# Substitutions in a nanobody designed against the CI repressor

The target is the CI repressor from Enterobacteriaceae.

Target sequence: MAGLQHTQTPPKYQYRFTALDRADSQAKPCKIIVEATSEHEARKVLAAHYILSLAAVLPIQEVRHA

Starting nanobody, numbered sequentially along the chain: EVQLVESGGGLVQPGGSLRLSCAASGFTEYIILMSWVRQAPGKGLEWVATISIKSGTTDYVDSVKGRFTISRDNAKKSLYLQMNSLRAEDTAVYYCAALSRDPGDPDLRLYYRGQGTLVTVSS

This is the structural model for those sequences.
């Protein structure tokens, strides 16, 4: 649906992390995608379990424009 | 795709107990961990507890250790949070969250969060 507006919805971004499992030193890095309103919010849910390196931030509206 | 629906929130007195539930549906076979996170009024999100689906290993933020218990029912893909000895600072919207592998890309994980259930701890 082109042109859909999200009134009263806080802006969200797609946060893409490279992540390493803290509990498994033999695990290879993985990618985690989180939709959140800030990097701090995105990190808070995952940081207890993963070492996170931010790889990309995409606006959700930009993704839908494409 | 995974859908998560929380329930069991409400108003409770300090020292009381509540049990939250989270029903998962959709592509639940690829979920690798589930968590509870919460957001107090005017505050950011705080991670509360996590359970690993494969190992059953649990972990908690220090402020809830000994009071909250995370558990799950593998057959129904349901997640629970038993909250005992509740305090005013536990007042928050509680969200169920899941981290899922992507079936088409084994190195990709997708994070899902429900709409939340409100817990109010007040005299």
């Amino acid at each position: 649906m082109a042109g859909l507006q999200h009134t009263q919805t806080p802006p969200k971004y797609q946060y893409r992390f490279t992540a390493l499992d803290r509990a498994d030193s033999q695990a290879k890095p993985c990618k985690i995608i989180v939709e959140a309103t800030s990097e701090h919010e995105a990190r808070k849910v995952l940081a207890a379990h993963y070492i996170l390196s931010l790889a990309a931030v995409l606006p959700i509206q930009e993704v839908r424009h494409a | 795709e995974v859908q998560l629906v929380e329930s069991g929130g409400g108003l409770v007195q300090p020292g009381g107990s509540l049990r939250l539930s989270c029903a998962a549906s959709g592509f639940t076979e690829y979920i690798i961990l589930m968590s509870w996170v919460r957001q107090a009024p005017g505050k950011g999100l705080e991670w509360v507890a996590t359970i690993s689906i494969k190992s059953g290993t649990t972990d908690y933020v220090d402020s809830v250790k000994g009071r909250f218990t995370i558990s799950r029912d593998n057959a129904k893909k349901s997640l629970y949070l038993q909250m005992n000895s509740l305090r005013a600072e536990d007042t928050a919207v509680y969200y169920c969250a899941a981290l899922s592998r992507d079936p088409g890309d084994p190195d990709l994980r997708l994070y899902y969060r429900g709409q939340g259930t409100l817990v109010t701890v007040s005299s």

No experiment stands behind the structures or binding outcomes described here; all are computed predictions.

## Trial 1: T to Q at position 50

In the variant with T to Q at position 50, predicted recognition of the target is about the same. The starting design cannot be placed reliably on the target, so there are no earlier contacts to compare. The new glutamine, in the binder's CDR2 loop, hydrogen-bonds to target H49 without evident benefit. The starting design remains the parent, the best design so far, on which the next substitution is made.

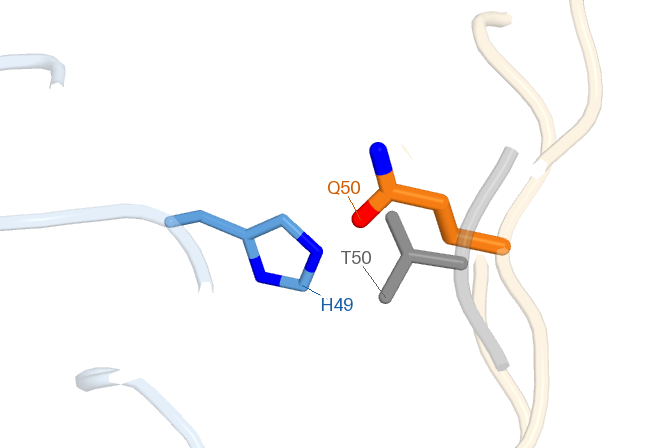
T to Q at position 50 near target H49, with the old side chain gray, the new one orange and the target blue. The close-ups each come from a single predicted structure, whose polar contacts are dashed; the discussion ignores those that don't recur across predictions.

## Trial 2: S to R at position 52

Changing S to R at position 52, also in CDR2, seems to help predicted binding. Whereas the parent has no clear docking arrangement, R52 forms a salt bridge with target D21. Arginine's length and positive charge plausibly let it engage this carboxylate in a way serine cannot. This variant becomes the parent.

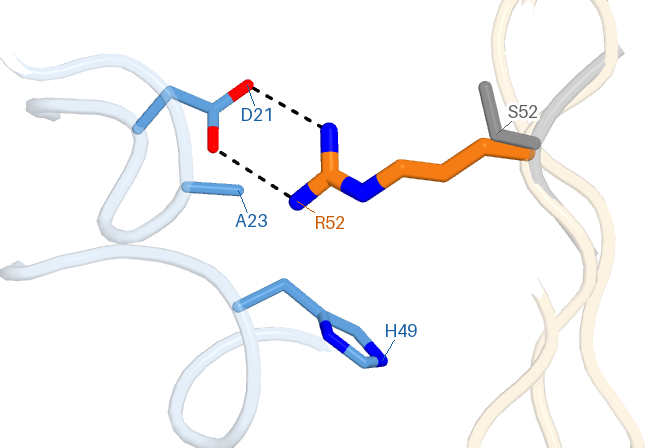
S to R at position 52, with target D21, A23 and H49.

## Trial 3: L to T at position 33

If the binder is changed from L to T at position 33, it is expected to bind less strongly. This CDR1 leucine only grazes target Y50, and threonine makes no lasting contact. Two other interactions disappear: the hydrogen bond from binder T50 to target H49, and the packing of binder L99 against target L46. Leucine may therefore help position the surrounding side chains, and it is kept.

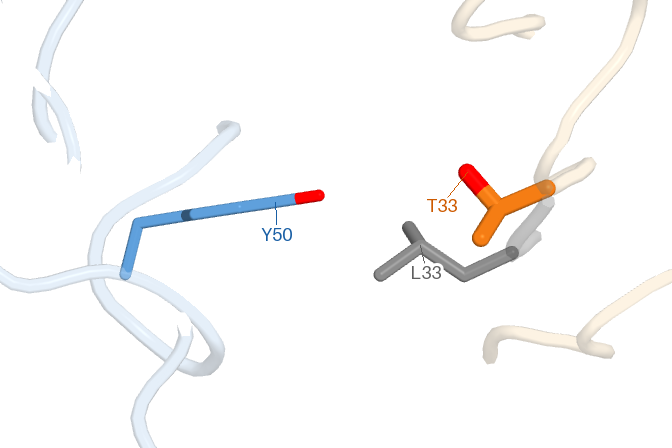
L to T at position 33, with target Y50.

## Trial 4: R to Y at position 52

Bearing the R to Y substitution at position 52, the binder is predicted to bind less strongly. The salt bridge to target D21 gives way to a glancing contact with target H49. Tyrosine is large but uncharged, which suggests that bulk cannot replace the charge pairing. R52 stays.

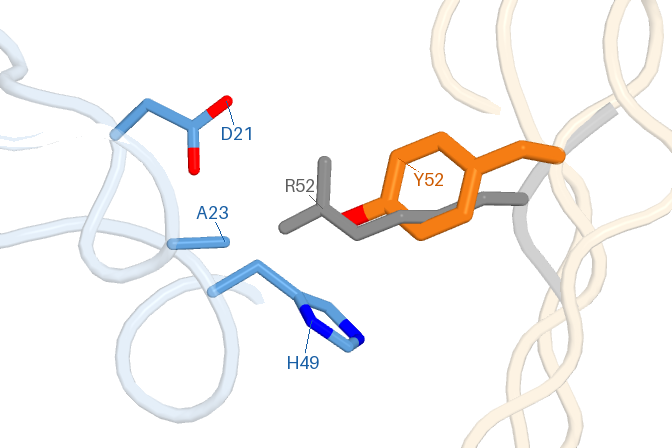
R to Y at position 52, with target D21, A23 and H49.

## Trial 5: L to Y at position 99

In the variant with L to Y at position 99, predicted recognition is far poorer. In the parent, this CDR3 leucine nestles against target I32, L46 and Y50; with tyrosine, the binder no longer docks convincingly. This largely hydrophobic patch probably cannot accommodate a longer, rigid side chain with a polar tip. The parent keeps L99.

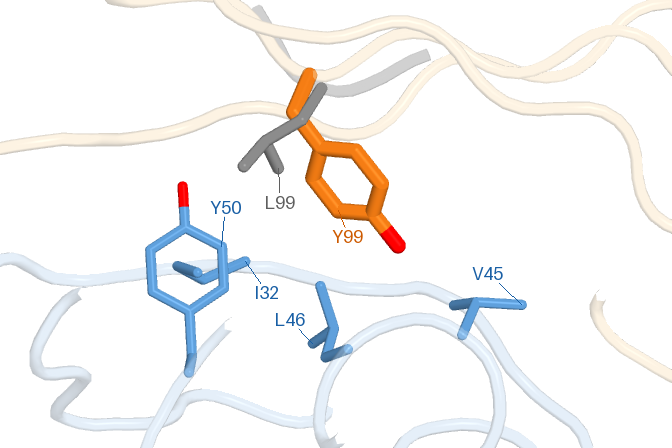
L to Y at position 99, with target I32, V45, L46 and Y50.

## Trial 6: R to N at position 52

Changing R to N at position 52 seems to hurt modelled binding. Asparagine loses the salt bridge to target D21 and finds no stable partner. Serine, tyrosine and asparagine can all form hydrogen bonds, yet all trail arginine, suggesting that this site needs positive charge with reach. R52 is retained.

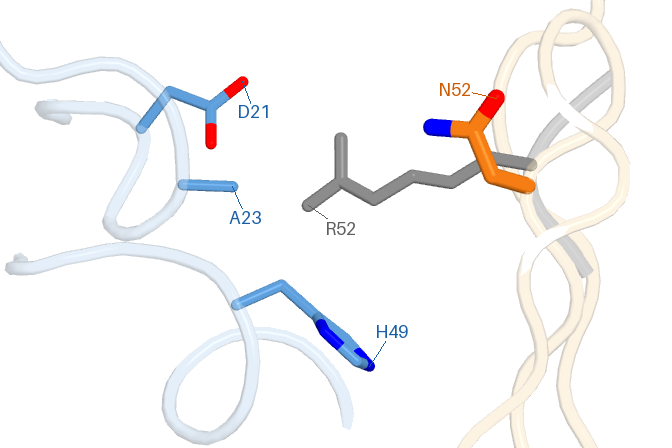
R to N at position 52, with target D21, A23 and H49.

## Trial 7: R to W at position 109

If the binder is changed from R to W at position 109, it is expected to bind much less strongly. R109, in CDR3, rests against target C30, and its backbone hydrogen-bonds to the backbone of target K31 and I33, as in paired strands. The tryptophan variant has no reliable placement. Tryptophan has the same backbone groups, so its broad ring may be obstructing the pairing. R109 stays.

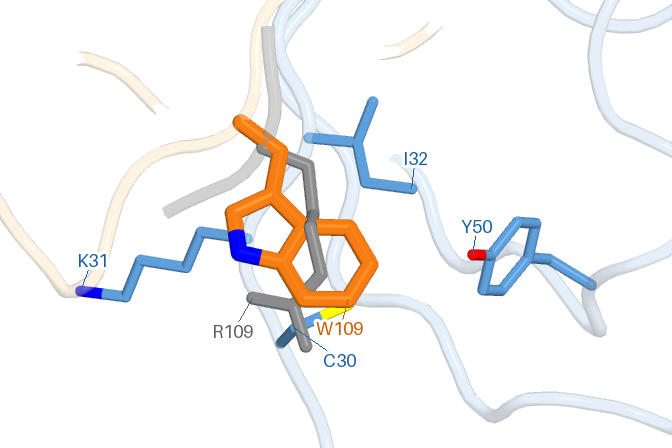
R to W at position 109, with target C30, K31, I32 and Y50.

## Trial 8: L to K at position 110

Bearing the L to K substitution at position 110, the binder has about the same predicted affinity. At this CDR3 position, both residues lie against target I33. The hydrocarbon stretch of lysine can apparently stand in for leucine, while its charge brings no clear gain. The parent is unchanged.

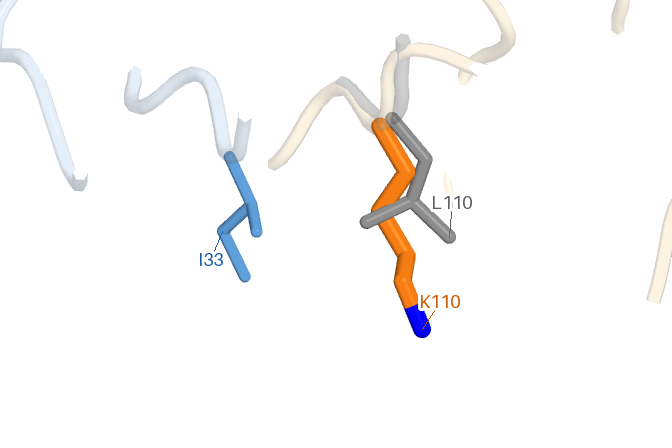
L to K at position 110, with target I33.

## Trial 9: Y to L at position 111

In the variant with Y to L at position 111, predicted recognition is better. Either residue at this CDR3 position makes a backbone hydrogen bond with target I33 and contacts target V34 and V45; here leucine also meets target L46. A compact aliphatic side chain may fit more comfortably where the target's strand and helix come together. The variant, carrying R52 and L111, becomes the parent.

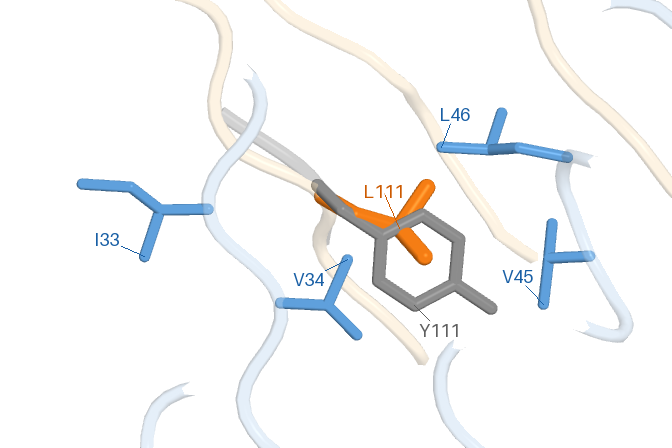
Y to L at position 111, with target I33, V34, V45 and L46.

## Trial 10: T to Q at position 50

Changing T to Q at position 50 in the current parent seems to hurt predicted binding badly. Both residues touch target H49 and hydrogen-bond to it. Elsewhere, binder W47 gains a hydrogen bond to that histidine, but binder L99 loses contact with target L46. The longer side chain may shift an established interface, whereas in trial 1 there was perhaps little fit to disturb. T50 stays.

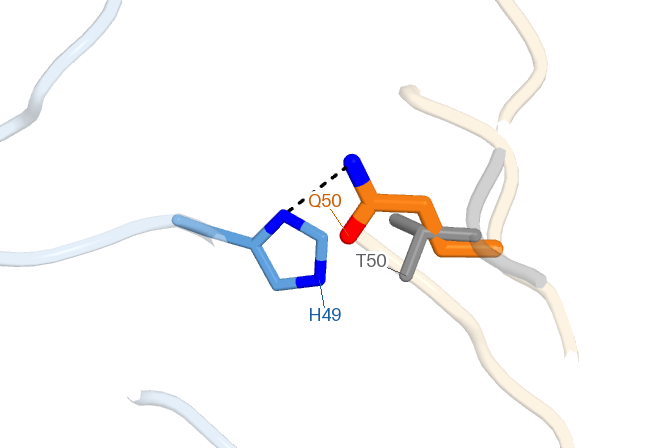
T to Q at position 50, with target H49.

## Trial 11: I to P at position 32

If the binder is changed from I to P at position 32, it is expected to bind less strongly. This CDR1 isoleucine just brushes target Y50. Proline has no persistent contact, although binder L33 now settles against that tyrosine. These small shifts do not clearly explain the loss; proline's constrained backbone may reshape the loop. The isoleucine is kept.

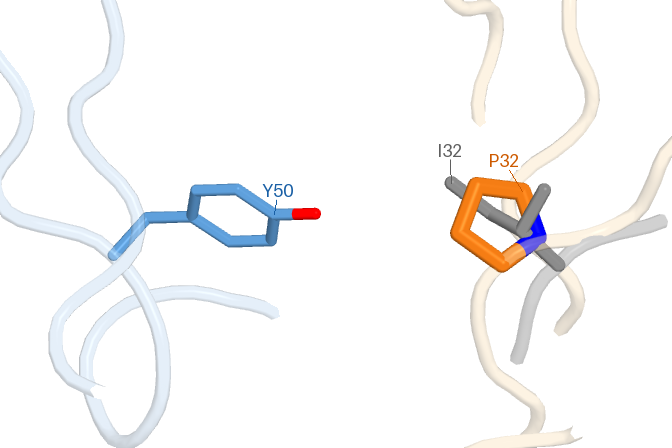
I to P at binder position 32, with target Y50.

## Trial 12: L to R at position 110

Bearing the L to R substitution at position 110, the binder is predicted to bind more strongly. Arginine lies against target I33 just as leucine does, so the contacts do not explain the gain. Lysine made little difference in an earlier parent, so positive charge alone may not be the reason. R110 joins R52 and L111 in the new parent.

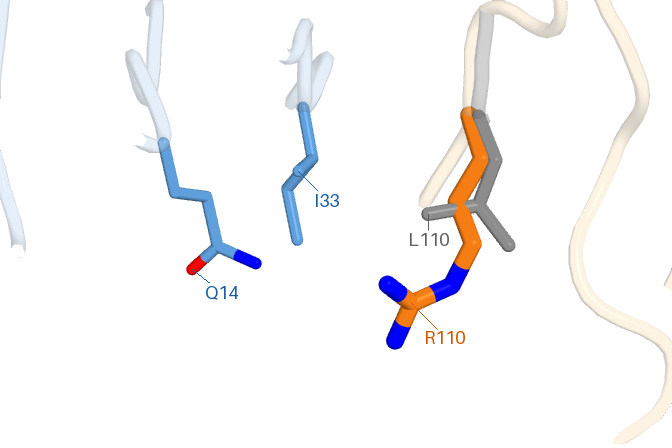
L to R at position 110, with target Q14 and I33.

## Trial 13: L to Y at position 111

In the variant with L to Y at position 111, predicted recognition is far poorer. The restored tyrosine keeps the backbone bond to target I33 and, like leucine, contacts target V34, V45 and L46. Merely reaching target L46 therefore cannot account for leucine's advantage, which may lie in how well its shape fits. L111 stays.

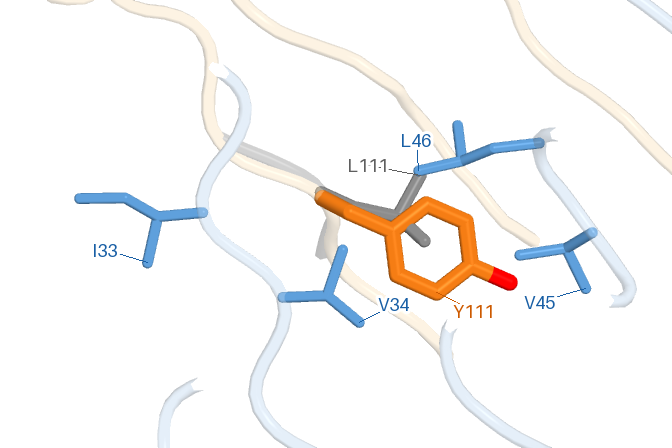
L to Y at position 111, with target I33, V34, V45 and L46.

## Trial 14: L to E at position 108

Changing L to E at position 108 seems neutral for predicted binding. This CDR3 leucine leans on target K31 and I33. Glutamate keeps only the latter contact and forms no salt bridge with the lysine, while binder D59 gains a contact with target H49. The position appears tolerant, but the parent is unchanged.

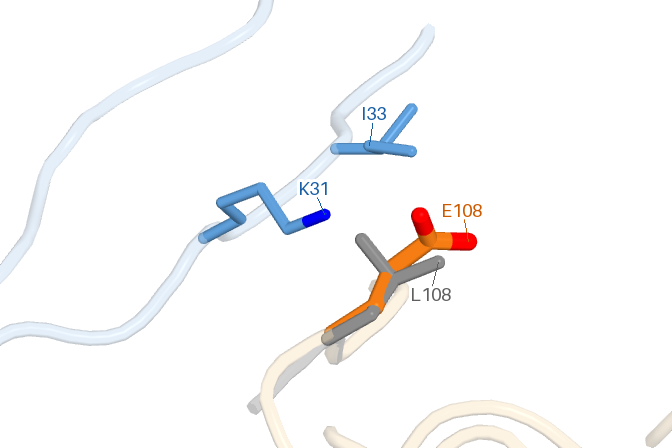
L to E at position 108, with target K31 and I33.

## Trial 15: T to A at position 50

If the binder is changed from T to A at position 50, it is expected to bind about as strongly. Alanine gives up the hydrogen bond to target H49 but still sits against it, and binder L33 now contacts that histidine too. The bond thus appears dispensable, or the added packing offsets its loss. The parent keeps T50.

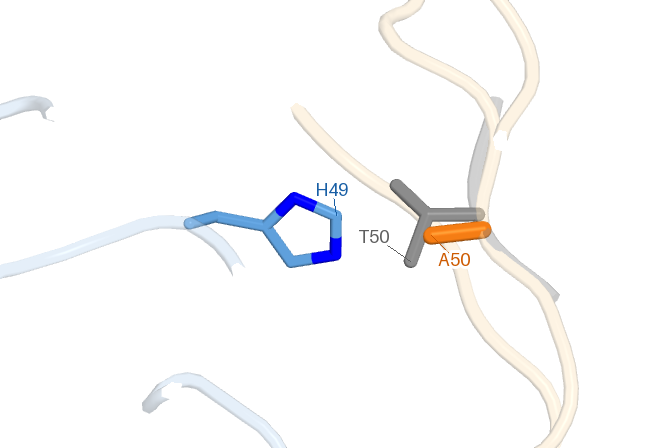
T to A at position 50, with target H49.

## Trial 16: T to H at position 50

Bearing the T to H substitution at position 50, the binder is predicted to bind far less strongly. Histidine preserves both the hydrogen bond and the packing with target H49, which binder L33 now also touches, so the contacts alone do not explain the drop. With alanine tolerated and glutamine costly once the interface is established, crowding is a reasonable inference. T50 stays.

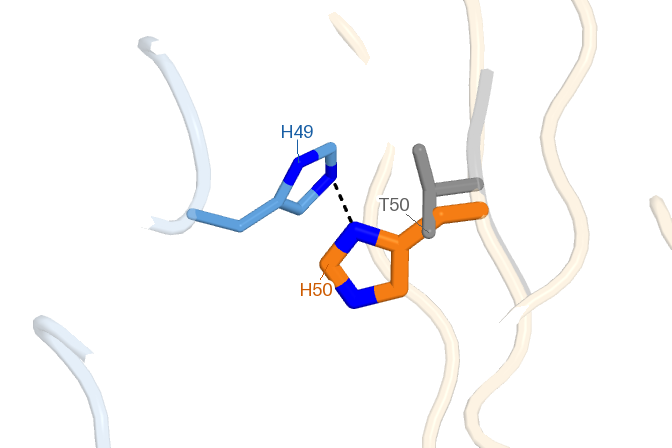
T to H at position 50, with target H49.

## The final design

The best design comes from trial 12 and is predicted to bind far better than the start. It combines S to R at position 52, L to R at position 110 and Y to L at position 111. Confidence in its modelled interface is moderate.

Final sequence: EVQLVESGGGLVQPGGSLRLSCAASGFTEYIILMSWVRQAPGKGLEWVATIRIKSGTTDYVDSVKGRFTISRDNAKKSLYLQMNSLRAEDTAVYYCAALSRDPGDPDLRRLYRGQGTLVTVSS

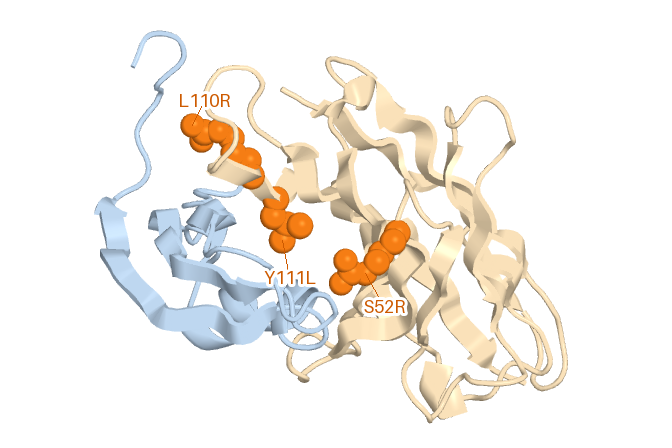
The final complex, with the target pale blue, the binder pale orange and side chains that differ from the start as orange spheres.

## What this target wants from a binder

The predictions favor a CDR3 that pairs with the target's strand, with binder positions 107, 109 and 111 making backbone hydrogen bonds along target K31 and I33. They favor leucine at binder positions 99 and 111, against the hydrophobic surface formed by target I32, V34, V45 and L46. Arginine is preferred at binder position 52, opposite target D21; at 109, where it also hydrogen-bonds to target Y50 in the final model; and at 110, against target I33. Binder position 50 suits a small residue, threonine or alanine, beside target H49.

The framework adds contacts that no trial tests directly: binder V37 with target V45, binder L45 with target E41 and K44, binder W47 with target A48 and H49, and a salt bridge from binder R113 to target E41.

On the binder, the predictions argue against tyrosine at 99 or 111, tryptophan at 109, glutamine or histidine at 50, and uncharged replacements at 52. They also favor keeping binder I32 and L33 over proline and threonine respectively, even though both make little direct contact with the target.